The binder covers a mostly helical face of a DUF6415 family natural product biosynthesis protein from Streptomyces. Small and hydrophobic side chains fill the middle of this face, and an arginine-rich tail runs along one side. The 71-residue minibinder meets it mainly through its β-strands.

Target: MSTSLIQEVESALYLARYEPTGERADQLRARLRERIEEFIEPASRYVDALPDNRARDVATSTVTYAGRLVTMAGPFDPVAELRLLAGSAEAVSVYAAPRDRTPRMRE

Starting binder: DDEYDEAYIIPLKNNNAIFLFVSVDDEGNIWIEKVSIFKGVKFIRLNEYKGIKLKSDEELDKVIEKIKKLL

Computed backbone of the complex, before any changes:
């Protein structure tokens, strides 16, 4: 995971606790939405290439949820939005930059 | 930072959610690396699940159902 995304996620959790509204929080929410939007296409390509199994179903659900989150018009609770955007950006990043490992067996 | 193979987002009622990150070893075992729940505006990291080794998707599903009972 890039150091920039790690820093943004940690900042979001900090702002959600201490300063969930205001310019810094607004900028970070916008930045995290940009991250998710950036990740959707490469994550979707990776997911579409997976074998039709549970791992693909899980990945599809994760990417779908994140895509829906960024297209929703609100209103959101400002604390919940920061936390959901941060968690979703981190989750989708798993599929946008996947590890080079043997896929697990689904039994 | 840890590397993850799969990330679960499990949306629930009232804007609650479970975020679950796992890795998979060469034998196909599933290792829980991080679990967070969002209960309304509250964020809760469930550290007791980190490092748990599961042998199947069925075992993982049982853990998920147990976590859902907290919400």
């Amino acid at each position: 995971m890039s150091t920039s995304l790690i820093q943004e996620v940690e900042s979001a959790l900090y702002l959600a606790r201490y300063e969930p509204t205001g310019e810094r929080a607004d900028q970070l929410r916008a930045r995290l939405r940009e991250r998710i939007e950036e990740f959707i296409e490469p994550a979707s390509r990776y997911v579409d290439a997976l074998p039709d199994n549970r791992a693909r179903d899980v990945a599809t659900s994760t990417v779908t949820y994140a895509g829906r989150l960024v297209t929703m018009a609100g209103p959101f609770d400002p604390v919940a939005e920061l936390r959901l955007l941060a968690g979703s950006a981190e989750a989708v990043s798993v599929y946008a930059a996947p590890r080079d490992r043997t896929p697990r067996m689904r039994e | 930072d840890d590397e993850y193979d799969e990330a679960y987002i499990i949306p629930l009622k009232n804007n609650n959610a479970i975020f679950l990150f796992v890795s998979v070893d060469d034998e196909g075992n599933i290792w829980i690396e991080k679990v967070s729940i969002f209960k309304g505006v509250k964020f809760i990291r469930l550290n007791e699940y980190k490092g748990i080794k599961l042998k199947s998707d069925e075992e993982l599903d049982k853990v998920i159902e147990k976590i859902k009972k907290l919400l």

All structures and outcomes here come from a structural model, so they are plausible predictions that no measurement has verified.

Trial 1, P11→W, ranks lower than the starting design. The first-strand proline rests against target Y65, and tryptophan keeps that contact while reaching target L84. Elsewhere, binder D57 loses its salt bridge to target R54. The bulky ring may fit the strand poorly, but the contacts give no clear cause.

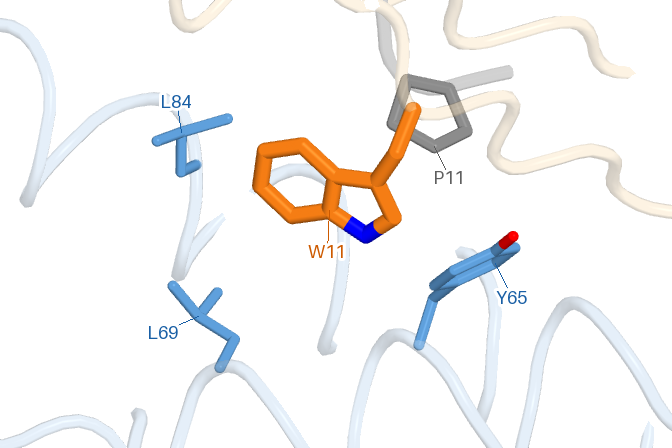
P11→W near target Y65, L69 and L84, with the old side chain in gray, the new one in orange and target residues in blue. Throughout, dashed lines are the polar contacts of just the one model drawn; the description keeps to bonds found in a majority of the models.

Trial 2, Y8→R/F21→W, is strongly disfavored by the calculation. Binder Y8 hydrogen-bonds to target R104, whereas arginine loses that bond and brings positive charge near target R54. On the second strand, F21 covers target E90, A91 and V94, but tryptophan retains only V94. The pose shifts, and either charge repulsion or the larger ring could be responsible.

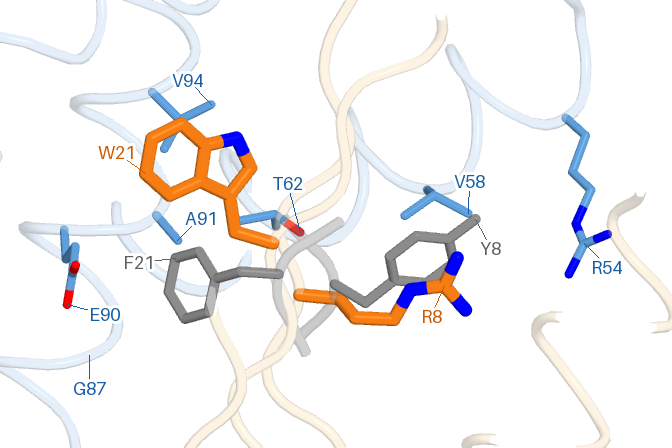
Y8→R/F21→W with target R54, V58, E90, A91 and V94.

Trial 3, S23→Y, leaves the ranking essentially unchanged. The second-strand serine only grazes target R99, while tyrosine lies against it. The added contact brings no net gain, and the salt bridge from binder D57 to target R54 lapses again.

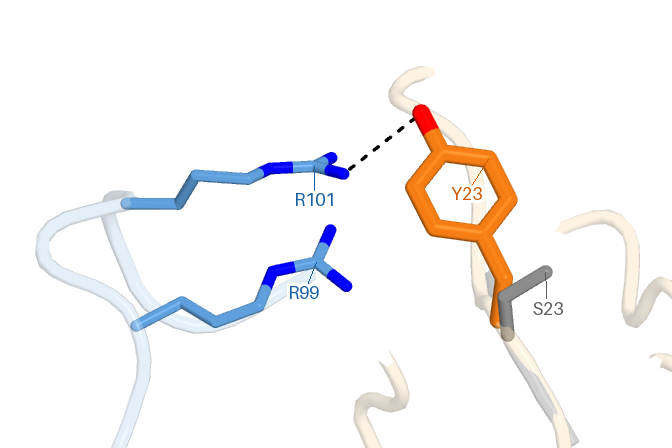
S23→Y beside target R99 and R101.

Trial 4, A7→K/D25→T, is predicted to destabilize the complex severely. The model can no longer place the binder reliably. Binder A7 had nestled against target A91 and V94, its backbone hydrogen-bonded to target T62 and Y95, while D25 only brushed target R101. A long, charged lysine in that tight spot is the likelier culprit, though neither mutation is tried alone.

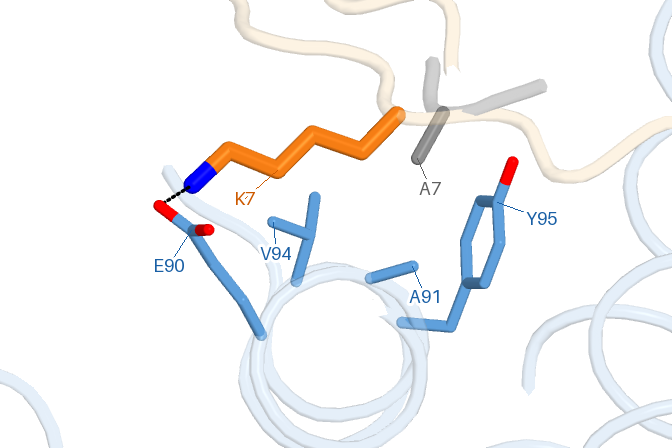
A7→K amid target E90, A91, V94 and Y95.

Trial 5, Y4→R/F19→H, ranks far lower. Binder Y4, in the N-terminal loop, leans on target V94, whereas arginine merely skims target M105 in a shifted pose. Second-strand F19 covers target L84 and G87, and the smaller, more polar histidine keeps only G87. Both mutations remove hydrophobic contact, which may account for the decline.

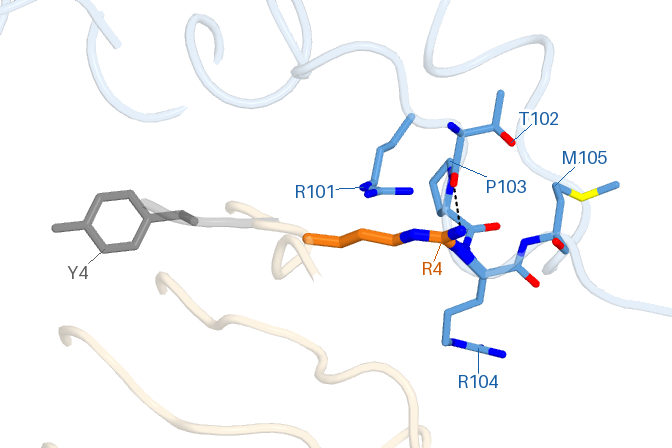
Y4→R near target R101 to M105, with the old binder overlaid on the new pose.

Trial 6, A17→V, is favored by the calculation. The second-strand alanine lightly touches target L84, and valine also grazes target Y65. So small a contact change explains little, although valine's preference for β-strands may contribute. This becomes the best design so far, and V17 is carried forward.

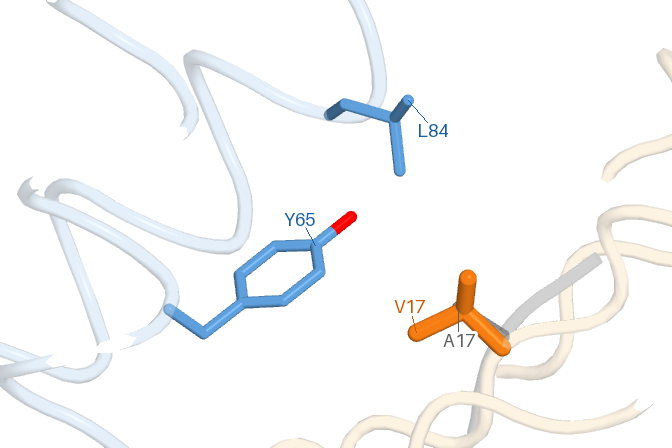
A17→V with target Y65 and L84.

Trial 7, G28→Y/D57→Q, ranks level with the best design so far. Binder G28 sits at the fringe of target R104 and R106, and tyrosine finds no lasting contact. In the binder's helix, glutamine gives up the salt bridge from D57 to target R106 but hydrogen-bonds to target R54. With other polar contacts rearranging around that arginine, gains and losses may cancel. Neither mutation is kept.

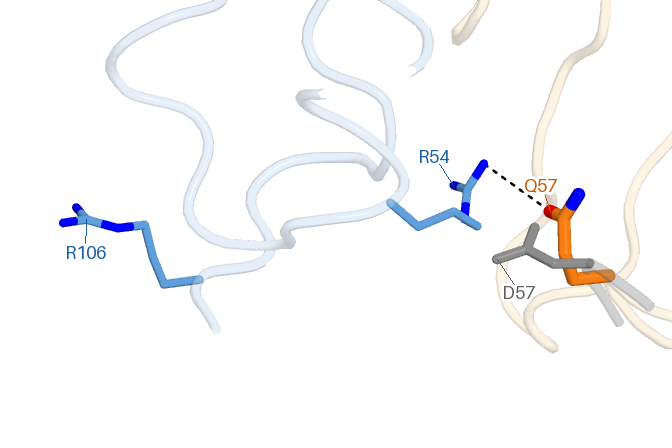
D57→Q with target R54 and R106.

Trial 8, F43→Y, is expected neither to help nor to hurt. Both rings reach from the fourth strand to target L13 and R83, so the hydroxyl appears to add nothing. F43 stays.

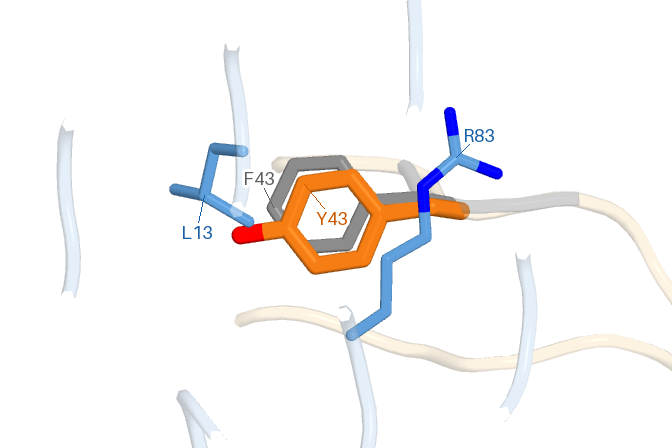
F43→Y beside target L13 and R83.

Trial 9, E6→K/D61→L, is predicted to destabilize the complex. First-strand E6 forms a salt bridge with target R106, and helical D61 forms one with target R54. Lysine only brushes target V94 and Y95, while leucine touches R54 without pairing with its charge. Binder D57 also loses its hold on both arginines, and A7 loses its backbone bond to target T62. Removing acids from beside so basic a patch is a plausible cause.

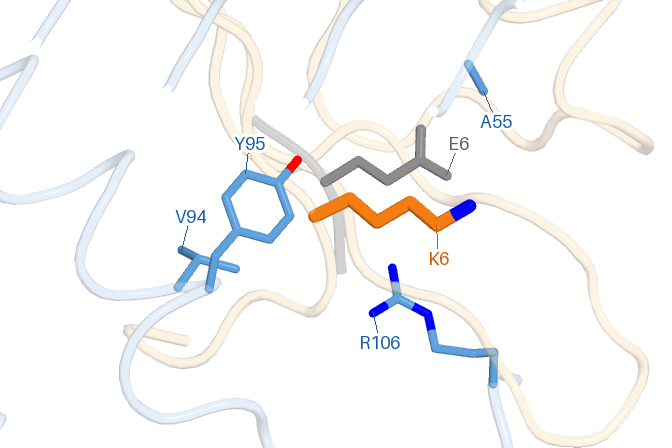
E6→K with target A55, V94, Y95 and R106.

Trial 10, F43→L/I64→L, ranks higher. Leucine at binder position 43 stays against target R83 but lets go of target L13. In the helix, I64 grazes target R54, and its replacement has no consistent target contact. These losses do not explain the gain, which might arise within the binder, since leucine suits helices better than isoleucine. Both mutations join V17 in the best design so far.

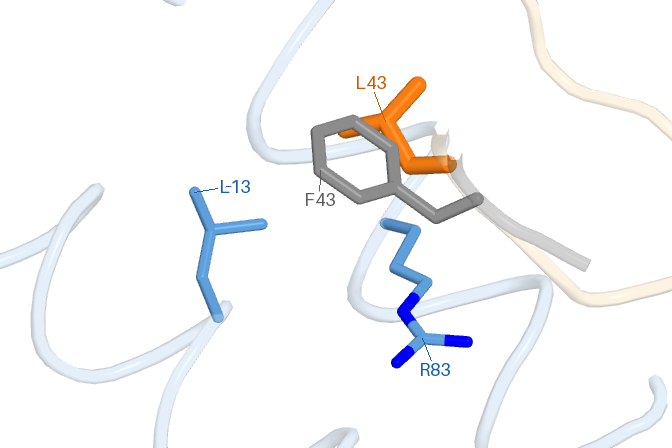
F43→L with target L13 and R83.

Trial 11, D1→S/V24→F, is predicted to stabilize the complex. Neither original residue holds a persistent contact in the preceding model. The N-terminal serine now rests on target V94 and makes a backbone hydrogen bond with target A97. Second-strand F24 lies against target R104 and R106, and its backbone bonds to target R101. Aromatic rings stack well with arginine, but the credit cannot be divided between the two mutations. Both are carried into the best design so far.

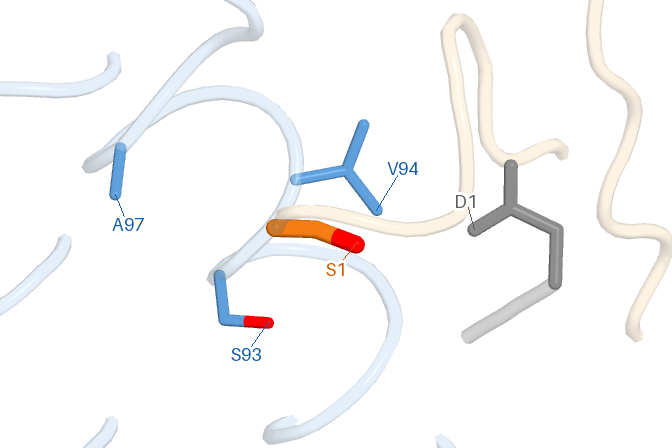
D1→S near target S93, V94 and A97, with the old binder overlaid on the new pose.

Trial 12, E3→M/F38→L, makes no appreciable difference to the ranking. Binder position 3 bonds to target R99 through the backbone, which methionine does equally well. On the third strand, leucine keeps the contacts of F38 with target R83 and L84, losing A80. The pair is not adopted.

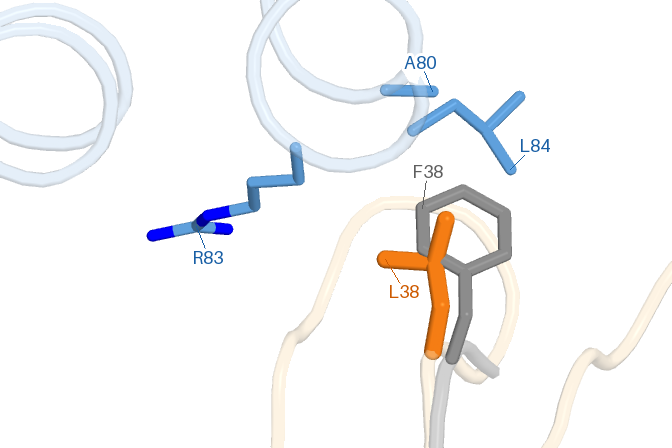
F38→L with target A80, R83 and L84.

Trial 13, D5→Q/I9→A, is expected to hurt badly. First-strand D5 forms salt bridges with target R99 and R101, whereas neutral glutamine only skims target V94 and Y95. Binder S1 and E3 also lose their holds on the target. Alanine keeps the contacts of I9 with target T62 and Y65 but falls short of S88 and A91. Lost charge pairing, a gap in the interface, or both may be to blame.

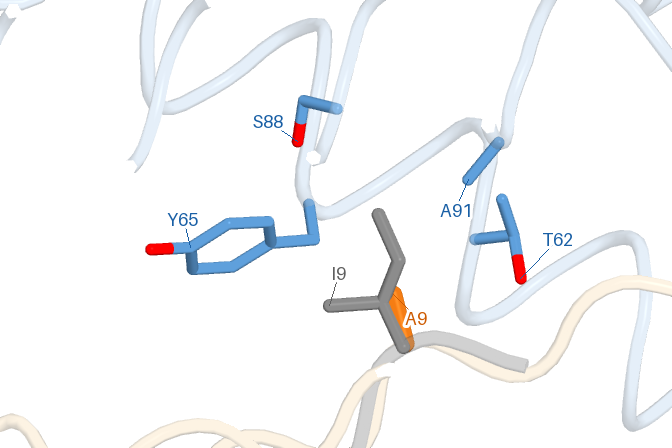
I9→A among target T62, Y65, S88 and A91.

Trial 14, I9→V, ranks about the same as the best design so far. Like alanine, valine loses target S88 and A91, stays against T62 and Y65, and adds a backbone bond to S61. Those two lost contacts therefore seem dispensable. This points toward D5→Q in the previous trial, although alanine may simply be too small. I9 is retained.

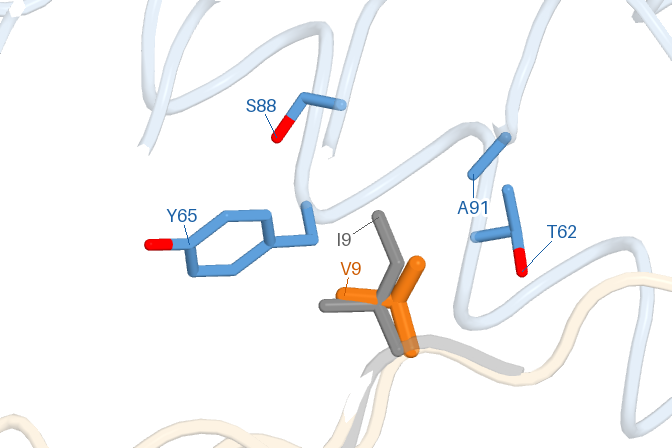
I9→V among target T62, Y65, S88 and A91.

Trial 15, F21→I/D57→E, is heavily disfavored, and the calculation settles on no trustworthy arrangement of the complex. Binder F21 had covered target E90, A91 and V94, while D57 paired with target R54, R104 and R106. Glutamate preserves the charge, and glutamine was tolerated there in an earlier design, so suspicion falls on replacing the flat ring with a branched side chain. That remains an inference from paired mutations.

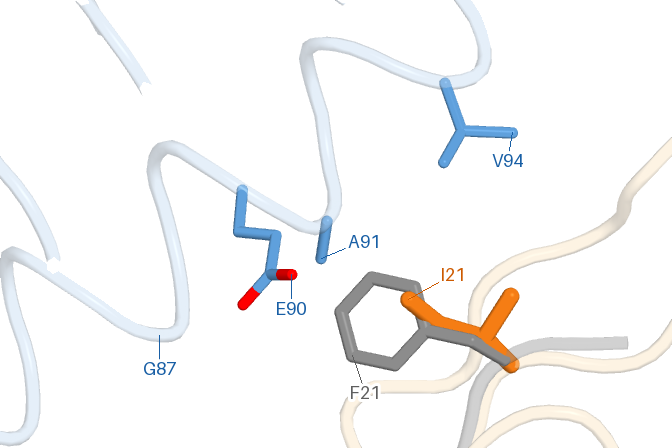
F21→I with target G87, E90, A91 and V94.

Trial 16, F38→M, is neutral in the calculation. Methionine reaches target A80, R83 and L84 just as phenylalanine does, suggesting that this site needs hydrophobic bulk more than a ring. F38 stays.

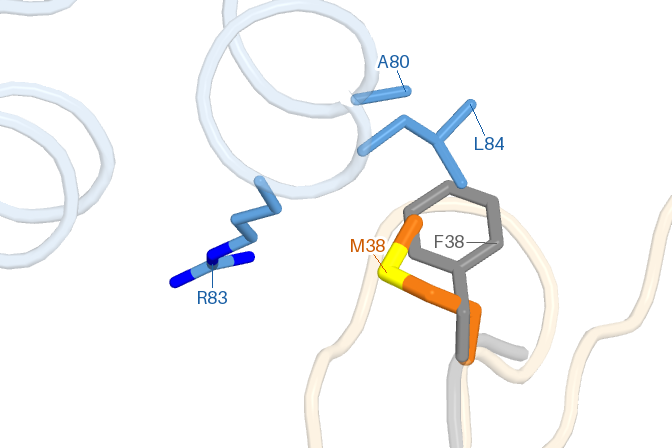
F38→M with target A80, R83 and L84.

The best design overall comes from trial 11 and carries D1→S/A17→V/V24→F/F43→L/I64→L. It ranks far higher than the start, and the model is confident in its interface.

Final binder: SDEYDEAYIIPLKNNNVIFLFVSFDDEGNIWIEKVSIFKGVKLIRLNEYKGIKLKSDEELDKVLEKIKKLL

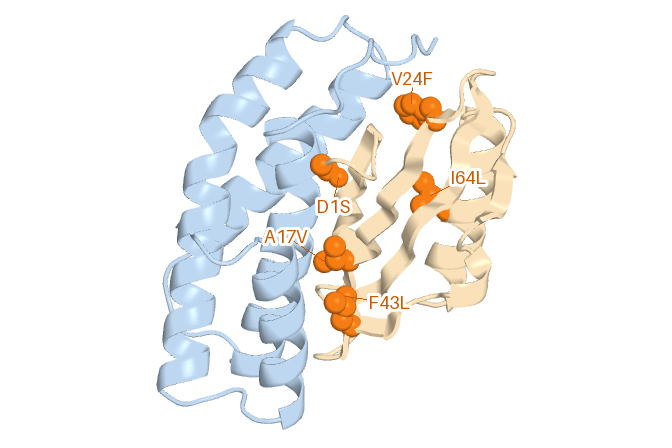
The whole final complex, with the target in pale blue, the binder in pale orange and the side chains that differ from the start as orange spheres.

Against this target's helical face, the predictions favor a closely fitting hydrophobic sheet. Binder position 7 suits a small side chain beside target A91 and V94, with backbone bonds to target T62 and Y95. Position 9 takes isoleucine or valine against target T62 and Y65. Phenylalanines at 19 and 21 cover the stretch from target L84 to V94, flanked by binder Y4, P11 and V17. Near target R83 there is more freedom: phenylalanine, leucine or methionine serves at binder position 38, and position 43 needs no ring.

Toward the target's arginines, the predictions favor acidic and aromatic partners. Binder D5 pairs with target R99 and R101, D57 and D61 pair with target R54, Y8 hydrogen-bonds to that same arginine, and F24 lies against target R104 and R106. The binder's N-terminus adds backbone bonds to target A97 and R99.

The calculations argue against tryptophan at binder position 11. They also discourage positive charge at positions 4, 6, 7 and 8, removal of the acids at 5 and 61, and replacement of F19 or F21, although each of those warnings rests on mutations tried in pairs.